The site on this peptidase from Nocardioidaceae posed the problem of gripping a largely polar, acidic surface, whose charged groups are already well served by water. It combined helices carrying an arginine and a few nonpolar side chains with loops that included the aspartate-bearing end of the chain.

Target sequence: MRGPAVLPAVPGRPELPTGRERFDDLALGIVTEIDSRWQDRLGLVEYAVEDTPQIPDDWTSGTVPLSSLVRGSGATPTRLVLFRRPIEHRCETRTDLEAMVLTIVVEQVAELLGIEAEDVDPRYDTGD

Starting nanobody (VHH): QVQLVESGGGLVQAGGSLRLSCAASGLIDDILTMAWFRRAPGKEREFVAAILTLNGRTYYADSVKGRFTISRDHAKNTVSLQMNSLRPEDTAVYYCAATEKWLPSIAGLEKIYYYWGQGTRVTVSA

Here is the predicted structure of the unmutated complex.
Amino acid sequence: MRGPAVLPAVPGRPELPTGRERFDDLALGIVTEIDSRWQDRLGLVEYAVEDTPQIPDDWTSGTVPLSSLVRGSGATPTRLVLFRRPIEHRCETRTDLEAMVLTIVVEQVAELLGIEAEDVDPRYDTGD
Amino acid sequence: QVQLVESGGGLVQAGGSLRLSCAASGLIDDILTMAWFRRAPGKEREFVAAILTLNGRTYYADSVKGRFTISRDHAKNTVSLQMNSLRPEDTAVYYCAATEKWLPSIAGLEKIYYYWGQGTRVTVSA
């Protein structure tokens, strides 16, 4: 991933991945692994990462969503979006961030498949 | 903006059982981790158990594993600690704690819990 690292980035020196790039890589790894496992039943699902949800100024909920799942209809594919900043804001460590992204993706895929979350991925529910 | 009130403490003989409750009120929708800590006389406050609200995972201090069970009412207003096979060393004031952080790897770190109850006393006699 890294070669010699320099801040700020200059020509001819490799750049360290940004926080956004690291989140995207983490999310891509999790999504790819789960989607490939279930693609026969899921069909085509569009996965995306956005920095923040599109929230109207008159939003009345006390919480900012961590993800969005919109089932497809007709020619529109199902779309699962992870909201990076809200997710990162709730985590103190990289390990917790990875576990939160996994939890969100597994629960959304479980909903799409109509099965239990622990049946989607064996890494789910790793507490005591 | 989140208020926590513990109840259920009391005097119990060793080997007995007791169930603690923590009632949460206020802006509780953002709470992602709830926990119990305890302070024995003359000692520092220590982690007992935690529960994560997103998926219900639970974590326990080694000293209480297999004897204590943390649970959450599906209405999300109350967290409980079922304490079985109590020992005199379980004597302490028990505190409910909560945070907006999701903490599967560091649930035992006291400093990241923002909201605290005033505690309920548990005494386990020999």

The structures, and the binding verdicts drawn from them, were computed rather than measured. Numbering ran sequentially along each chain, not by an antibody scheme. Each binder mutant was made from and compared with the best design so far, called the reference.

The first mutant combined R57Y and S105G. In CDR2, R57 had rested against target D125, T126 and G127, while S105 in CDR3 had hydrogen-bonded to target T93 and D96 and touched T95. The predicted binding call was a loss. No reliable pose emerged, and the cost could have come from losing the serine hydroxyl, the positive charge beside the acidic tail, or both.

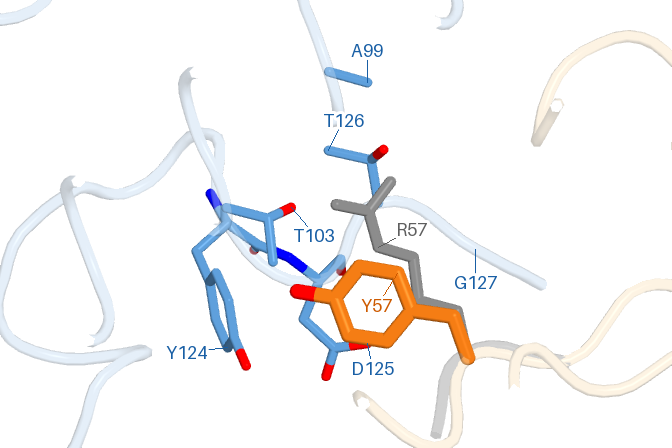
R57Y is shown near target D125, T126 and G127, with the old side chain gray, the new one orange and target residues blue. These views use one predicted model apiece and draw its polar contacts as dashes; the text follows the consensus of the predictions, so the two can differ.

L32E and K101Y altered two residues that lay against target R90. K101, in CDR3, had also formed a salt bridge with target E92 and a hydrogen bond to the backbone of target H89. Following these replacements, the binder was predicted to bind more weakly. Its placement was uncertain, but removing a cation and adding an anion plausibly suited this acidic site poorly.

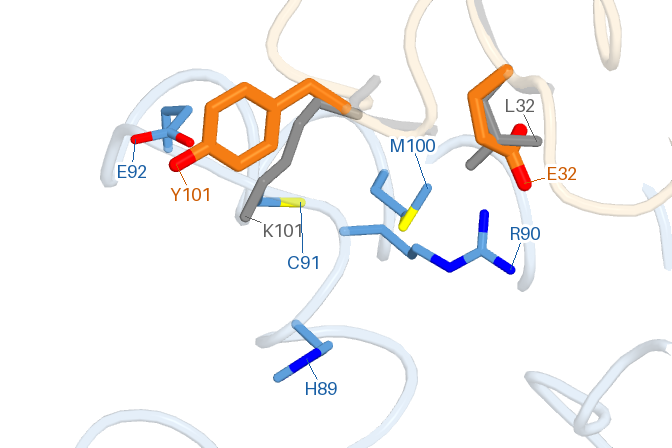
K101Y and L32E are overlaid on the reference pose near target H89, R90 and E92.

E100R reversed a charge in CDR3, at a residue whose backbone had hydrogen-bonded to target R90. According to the model, it likely diminished binding. No dependable structure resulted, and the original contact, which needed no particular side chain, did not explain the loss.

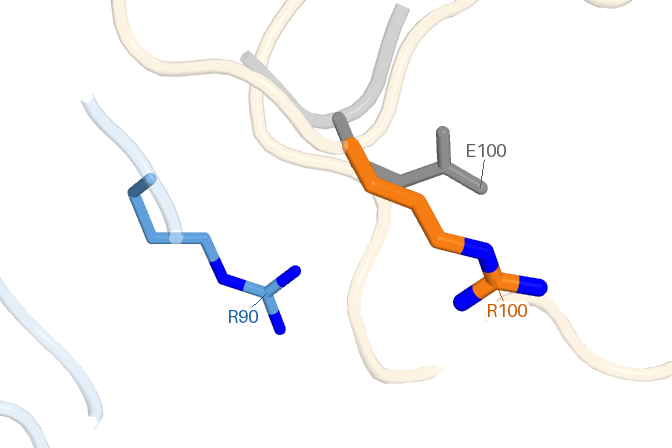
E100R is shown beside target R90.

L32E was then made alone, replacing the CDR1 leucine that leaned on target R90. For predicted binding, it was harmful. The mutant could not be placed with confidence. Although glutamate can pair with arginine, the result suggested that nonpolar contact served this position better.

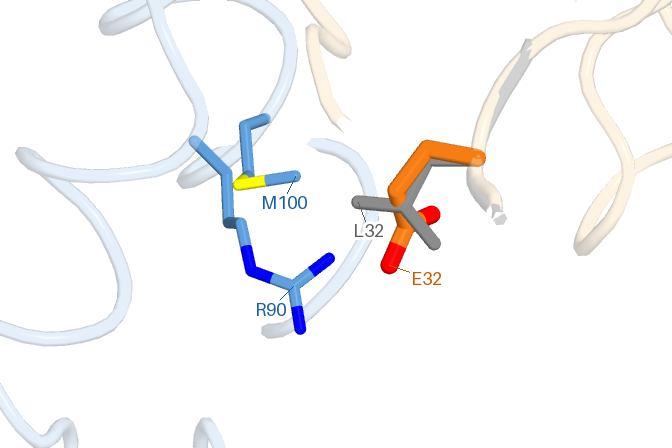
L32E is overlaid on the reference pose near target R90 and M100.

N55G and P104S changed a CDR2 asparagine that touched target T103 and a CDR3 proline that touched target D96. Introduced together, they were a predicted improvement, and this mutant became the reference. The G55 backbone hydrogen-bonded to target E107 and Y124, and S104 bonded to target D96 through both backbone and side chain. Binder R57 and T58 gained hydrogen bonds to the target backbone at D125 and T126, respectively, and W102 reached target T103, although Y60 no longer lay against target D128. Glycine may have let CDR2 settle closer, while serine offered hydrogen-bond donors that proline lacks. Neither replacement could be credited alone.

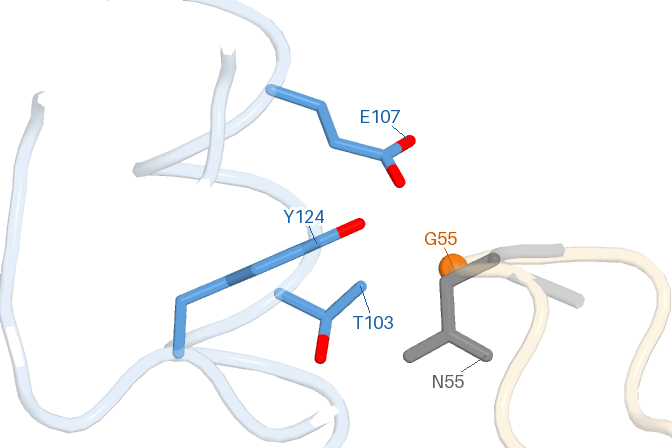
N55G is shown with target T103, E107 and Y124.

W102L shrank the CDR3 tryptophan that covered target A99, M100 and T103 and shared a backbone hydrogen bond with target R90. The computed binding call was a large loss. With no trustworthy pose to inspect, the likely explanation was that leucine could not span the helical patch as the broad indole ring had.

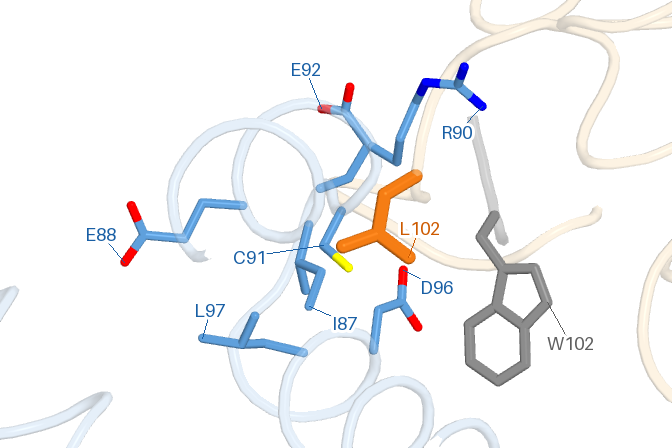
W102L is overlaid on the reference pose near target R90, C91 and D96.

G56R placed a long cation at a CDR2 position that only grazed target T126. Following this replacement, the binder was expected to bind about as strongly as before, and the reference was kept. R56 likewise only brushed target T126, apparently finding no charged partner, and R57 lost contact with target G127.

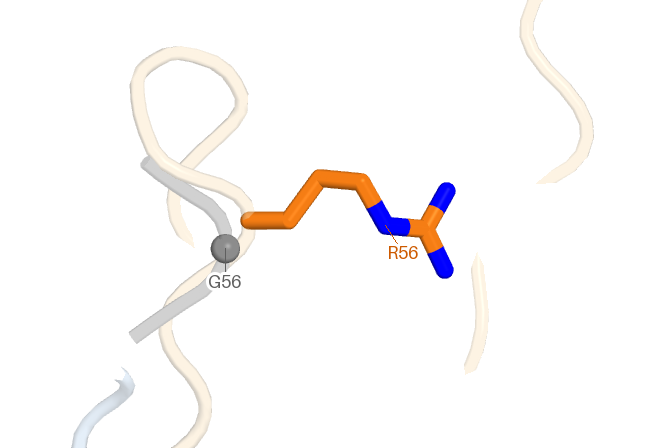
G56R is shown with no target residue near enough to draw.

R57N shortened the arginine that ran along target D125 to G127 and hydrogen-bonded to the D125 backbone. By the model's account, it likely diminished binding greatly. The complex was poorly defined; asparagine, though polar, probably lacked the reach and charge to hold the acidic tail.

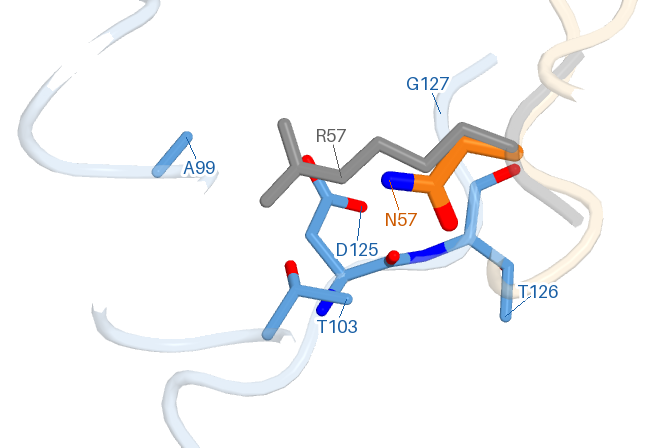
R57N is overlaid on the reference pose near target D125, T126 and G127.

G55N and W102Y restored asparagine where the glycine backbone had bonded to target E107 and Y124, and changed the ring lying over target A99, M100 and T103. For modelled binding, the pair was very harmful. No credible pose was found. The reversion may have disturbed CDR2, and the smaller, more polar ring may have fitted the helix less well.

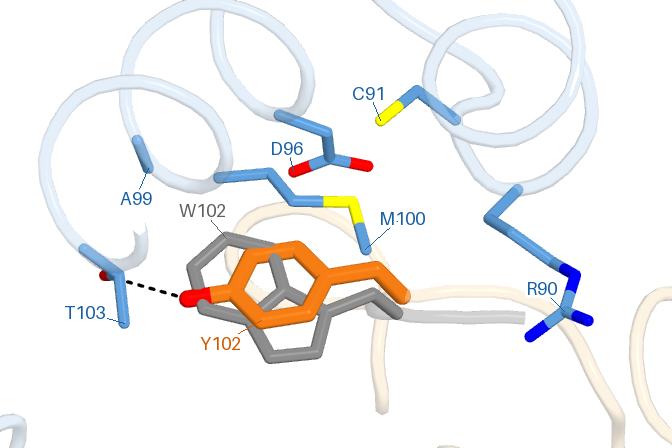
W102Y is shown with target R90, A99, M100 and T103.

R57L and S104R removed the arginine along the target's tail and the serine bonded to target D96. Introduced into the reference, they were a major predicted setback. The new contacts could not be established. Leucine could not supply the arginine's hydrogen bond, and R104 may have been too bulky despite its complementary charge.

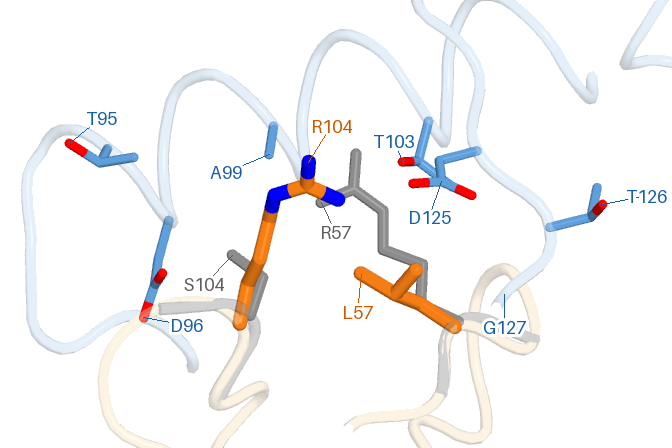
R57L and S104R are shown with target D96 and D125 to G127.

T58V exchanged a hydroxyl for a methyl group in a CDR2 residue whose backbone paired with that of target T126 and D128. The predicted binding call was essentially no change, so the reference stood. V58 kept those bonds, suggesting that the hydroxyl was dispensable, although contacts of R57 with target G127 and of Y59 with target D128 lapsed.

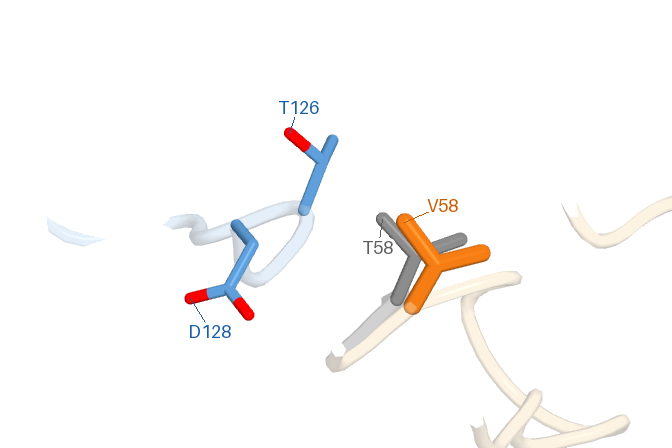
T58V is shown with target T126 and D128.

R57S and L103R replaced the arginine on target D125 to G127 and a CDR3 leucine that only skimmed target E92 and D96. Following these replacements, the binder was predicted to bind far more weakly. It had no well-defined position. The short serine probably gave up the hold on the tail, in keeping with R57N, though L103R may have contributed.

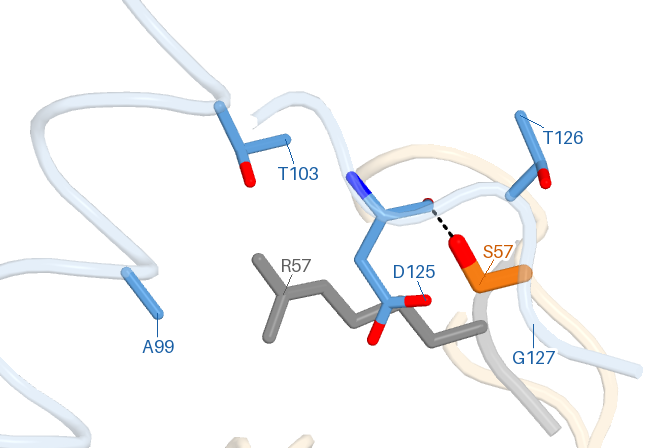
R57S is shown with target D125, T126 and G127.

T58N and W102M changed the threonine paired with the target's tail and the tryptophan over target A99, M100 and T103. The model indicated that they likely weakened binding severely. No pose was secure. Flexible methionine was presumably a poor substitute for a flat, rigid ring, but the effect of T58N was not separated.

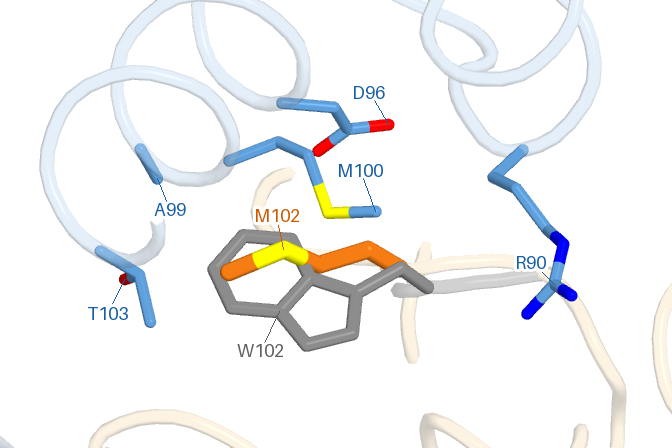
W102M is shown with target A99, M100 and T103.

T58R and W102I altered the same contacts with the target's tail and helix. For computed binding, this combination was also very harmful. The geometry remained unresolved, but the result fitted the idea that hydrophobicity alone was insufficient at binder position 102. The share due to T58R was unknown.

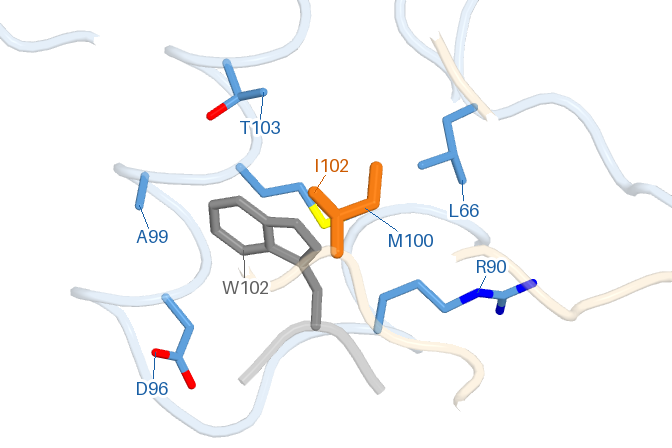
W102I is shown with target L66, R90, A99 and M100.

I112A trimmed a CDR3 isoleucine that had rested on target E92. Introduced alone, it was an improvement for predicted binding and was carried forward in the new reference. A112 made no persistent target contact, so no new bond explained the gain. Removing nonpolar bulk beside a carboxylate may have helped.

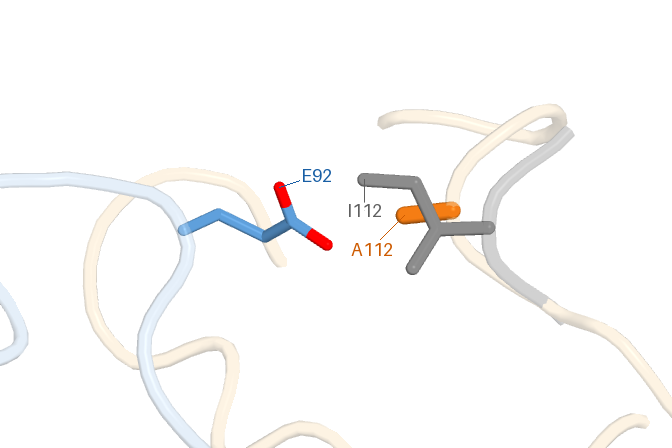
I112A is shown beside target E92.

K101D and W102Y replaced the lysine that engaged target H89, R90 and E92 and the tryptophan on target A99 and M100. The predicted binding call was a heavy loss. No reliable complex was obtained. Aspartate would be expected to repel target E92, possibly compounding the cost of a smaller ring.

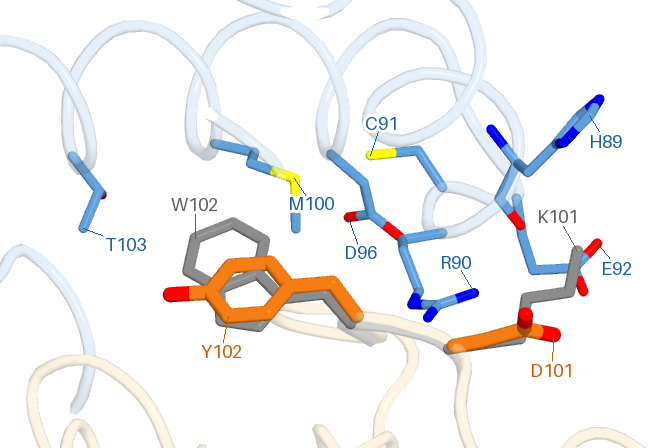
W102Y and K101D are overlaid on the reference pose near target R90, E92 and M100.

G56R and E100R were next combined. G56 had no lasting target contact, and the E100 backbone bonded to target R90. Following both replacements, the binder was predicted to bind more strongly, and it became the reference. R56 formed salt bridges with target E116 and E118, while R100 kept the backbone bond. Binder D30, K65 and W102 gained contact with target T63, D128 and D96, respectively. Against this, the D29 backbone bond to target T63, the L54 contact with target T103 and the S104 side-chain bond to target D96 disappeared. The salt bridges offered a plausible reason, but G56R had been neutral and E100R harmful when made singly in earlier references. The benefit therefore seemed to depend on their pairing or on the intervening replacements.

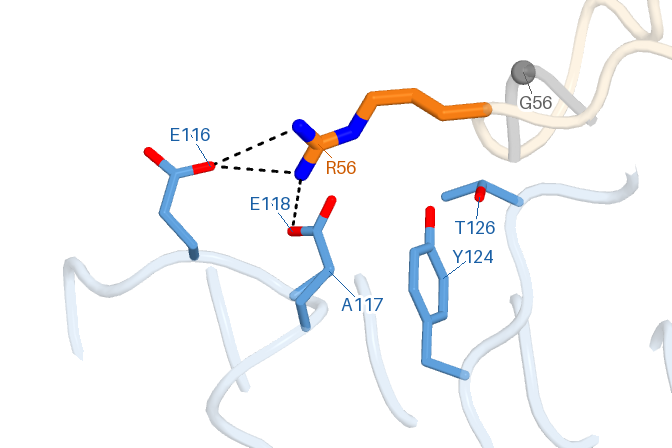
G56R is shown with target E116, E118, Y124 and T126.

K101Y and W102Y put tyrosines in place of the lysine paired with target E92 and the tryptophan spanning target D96, A99, M100 and T103. Judging from the model, they likely diminished binding sharply. No convincing pose remained, probably reflecting loss of the salt bridge, reduced coverage of the helix, or both.

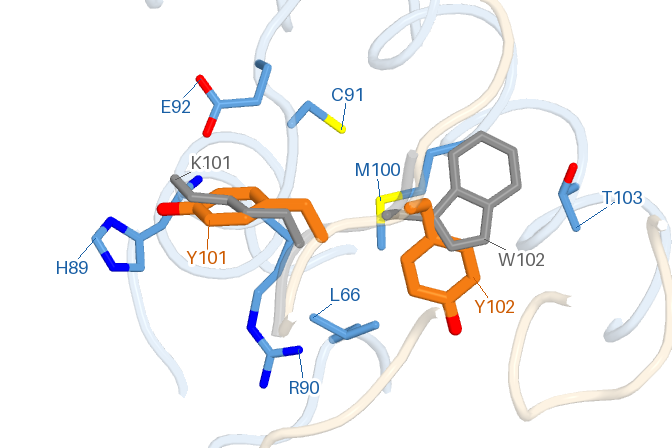
W102Y and K101Y are overlaid on the reference pose near target R90, E92 and M100.

The best design carried N55G, G56R, E100R, P104S and I112A. It was predicted to bind far better than the starting nanobody, with a confidently modelled interface.

Final sequence: QVQLVESGGGLVQAGGSLRLSCAASGLIDDILTMAWFRRAPGKEREFVAAILTLGRRTYYADSVKGRFTISRDHAKNTVSLQMNSLRPEDTAVYYCAATRKWLSSIAGLEKAYYYWGQGTRVTVSA

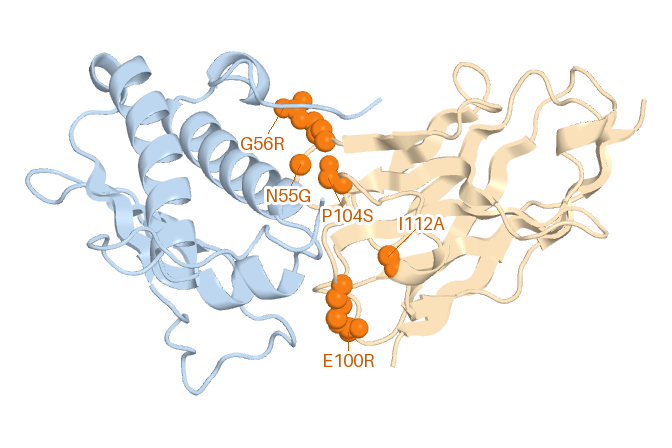
The final complex is shown with the target pale blue, the binder pale orange and side chains that differ from the start as orange spheres.

Overall, the predictions favored a binder that held the target's helical face with CDR3 and its tail with CDR2. In CDR3, this meant tryptophan at 102 over target A99 and M100, lysine at 101 beside target E92, and small hydrogen-bond donors at 104 and 105 facing target D96, although positions 101, 104 and 105 were changed only in pairs. Alanine was preferred to isoleucine at 112. In CDR2, they favored glycine at 55, arginine at 57 along the tail, and backbone pairing at 58, where threonine or valine served. Arginines at 56 and 100 helped only when added together to an already improved design, with R56 reaching target E116 and E118. The changes to avoid were glutamate in place of binder L32 and replacement of binder R57, K101 or W102, since every mutant carrying one was predicted to bind more weakly.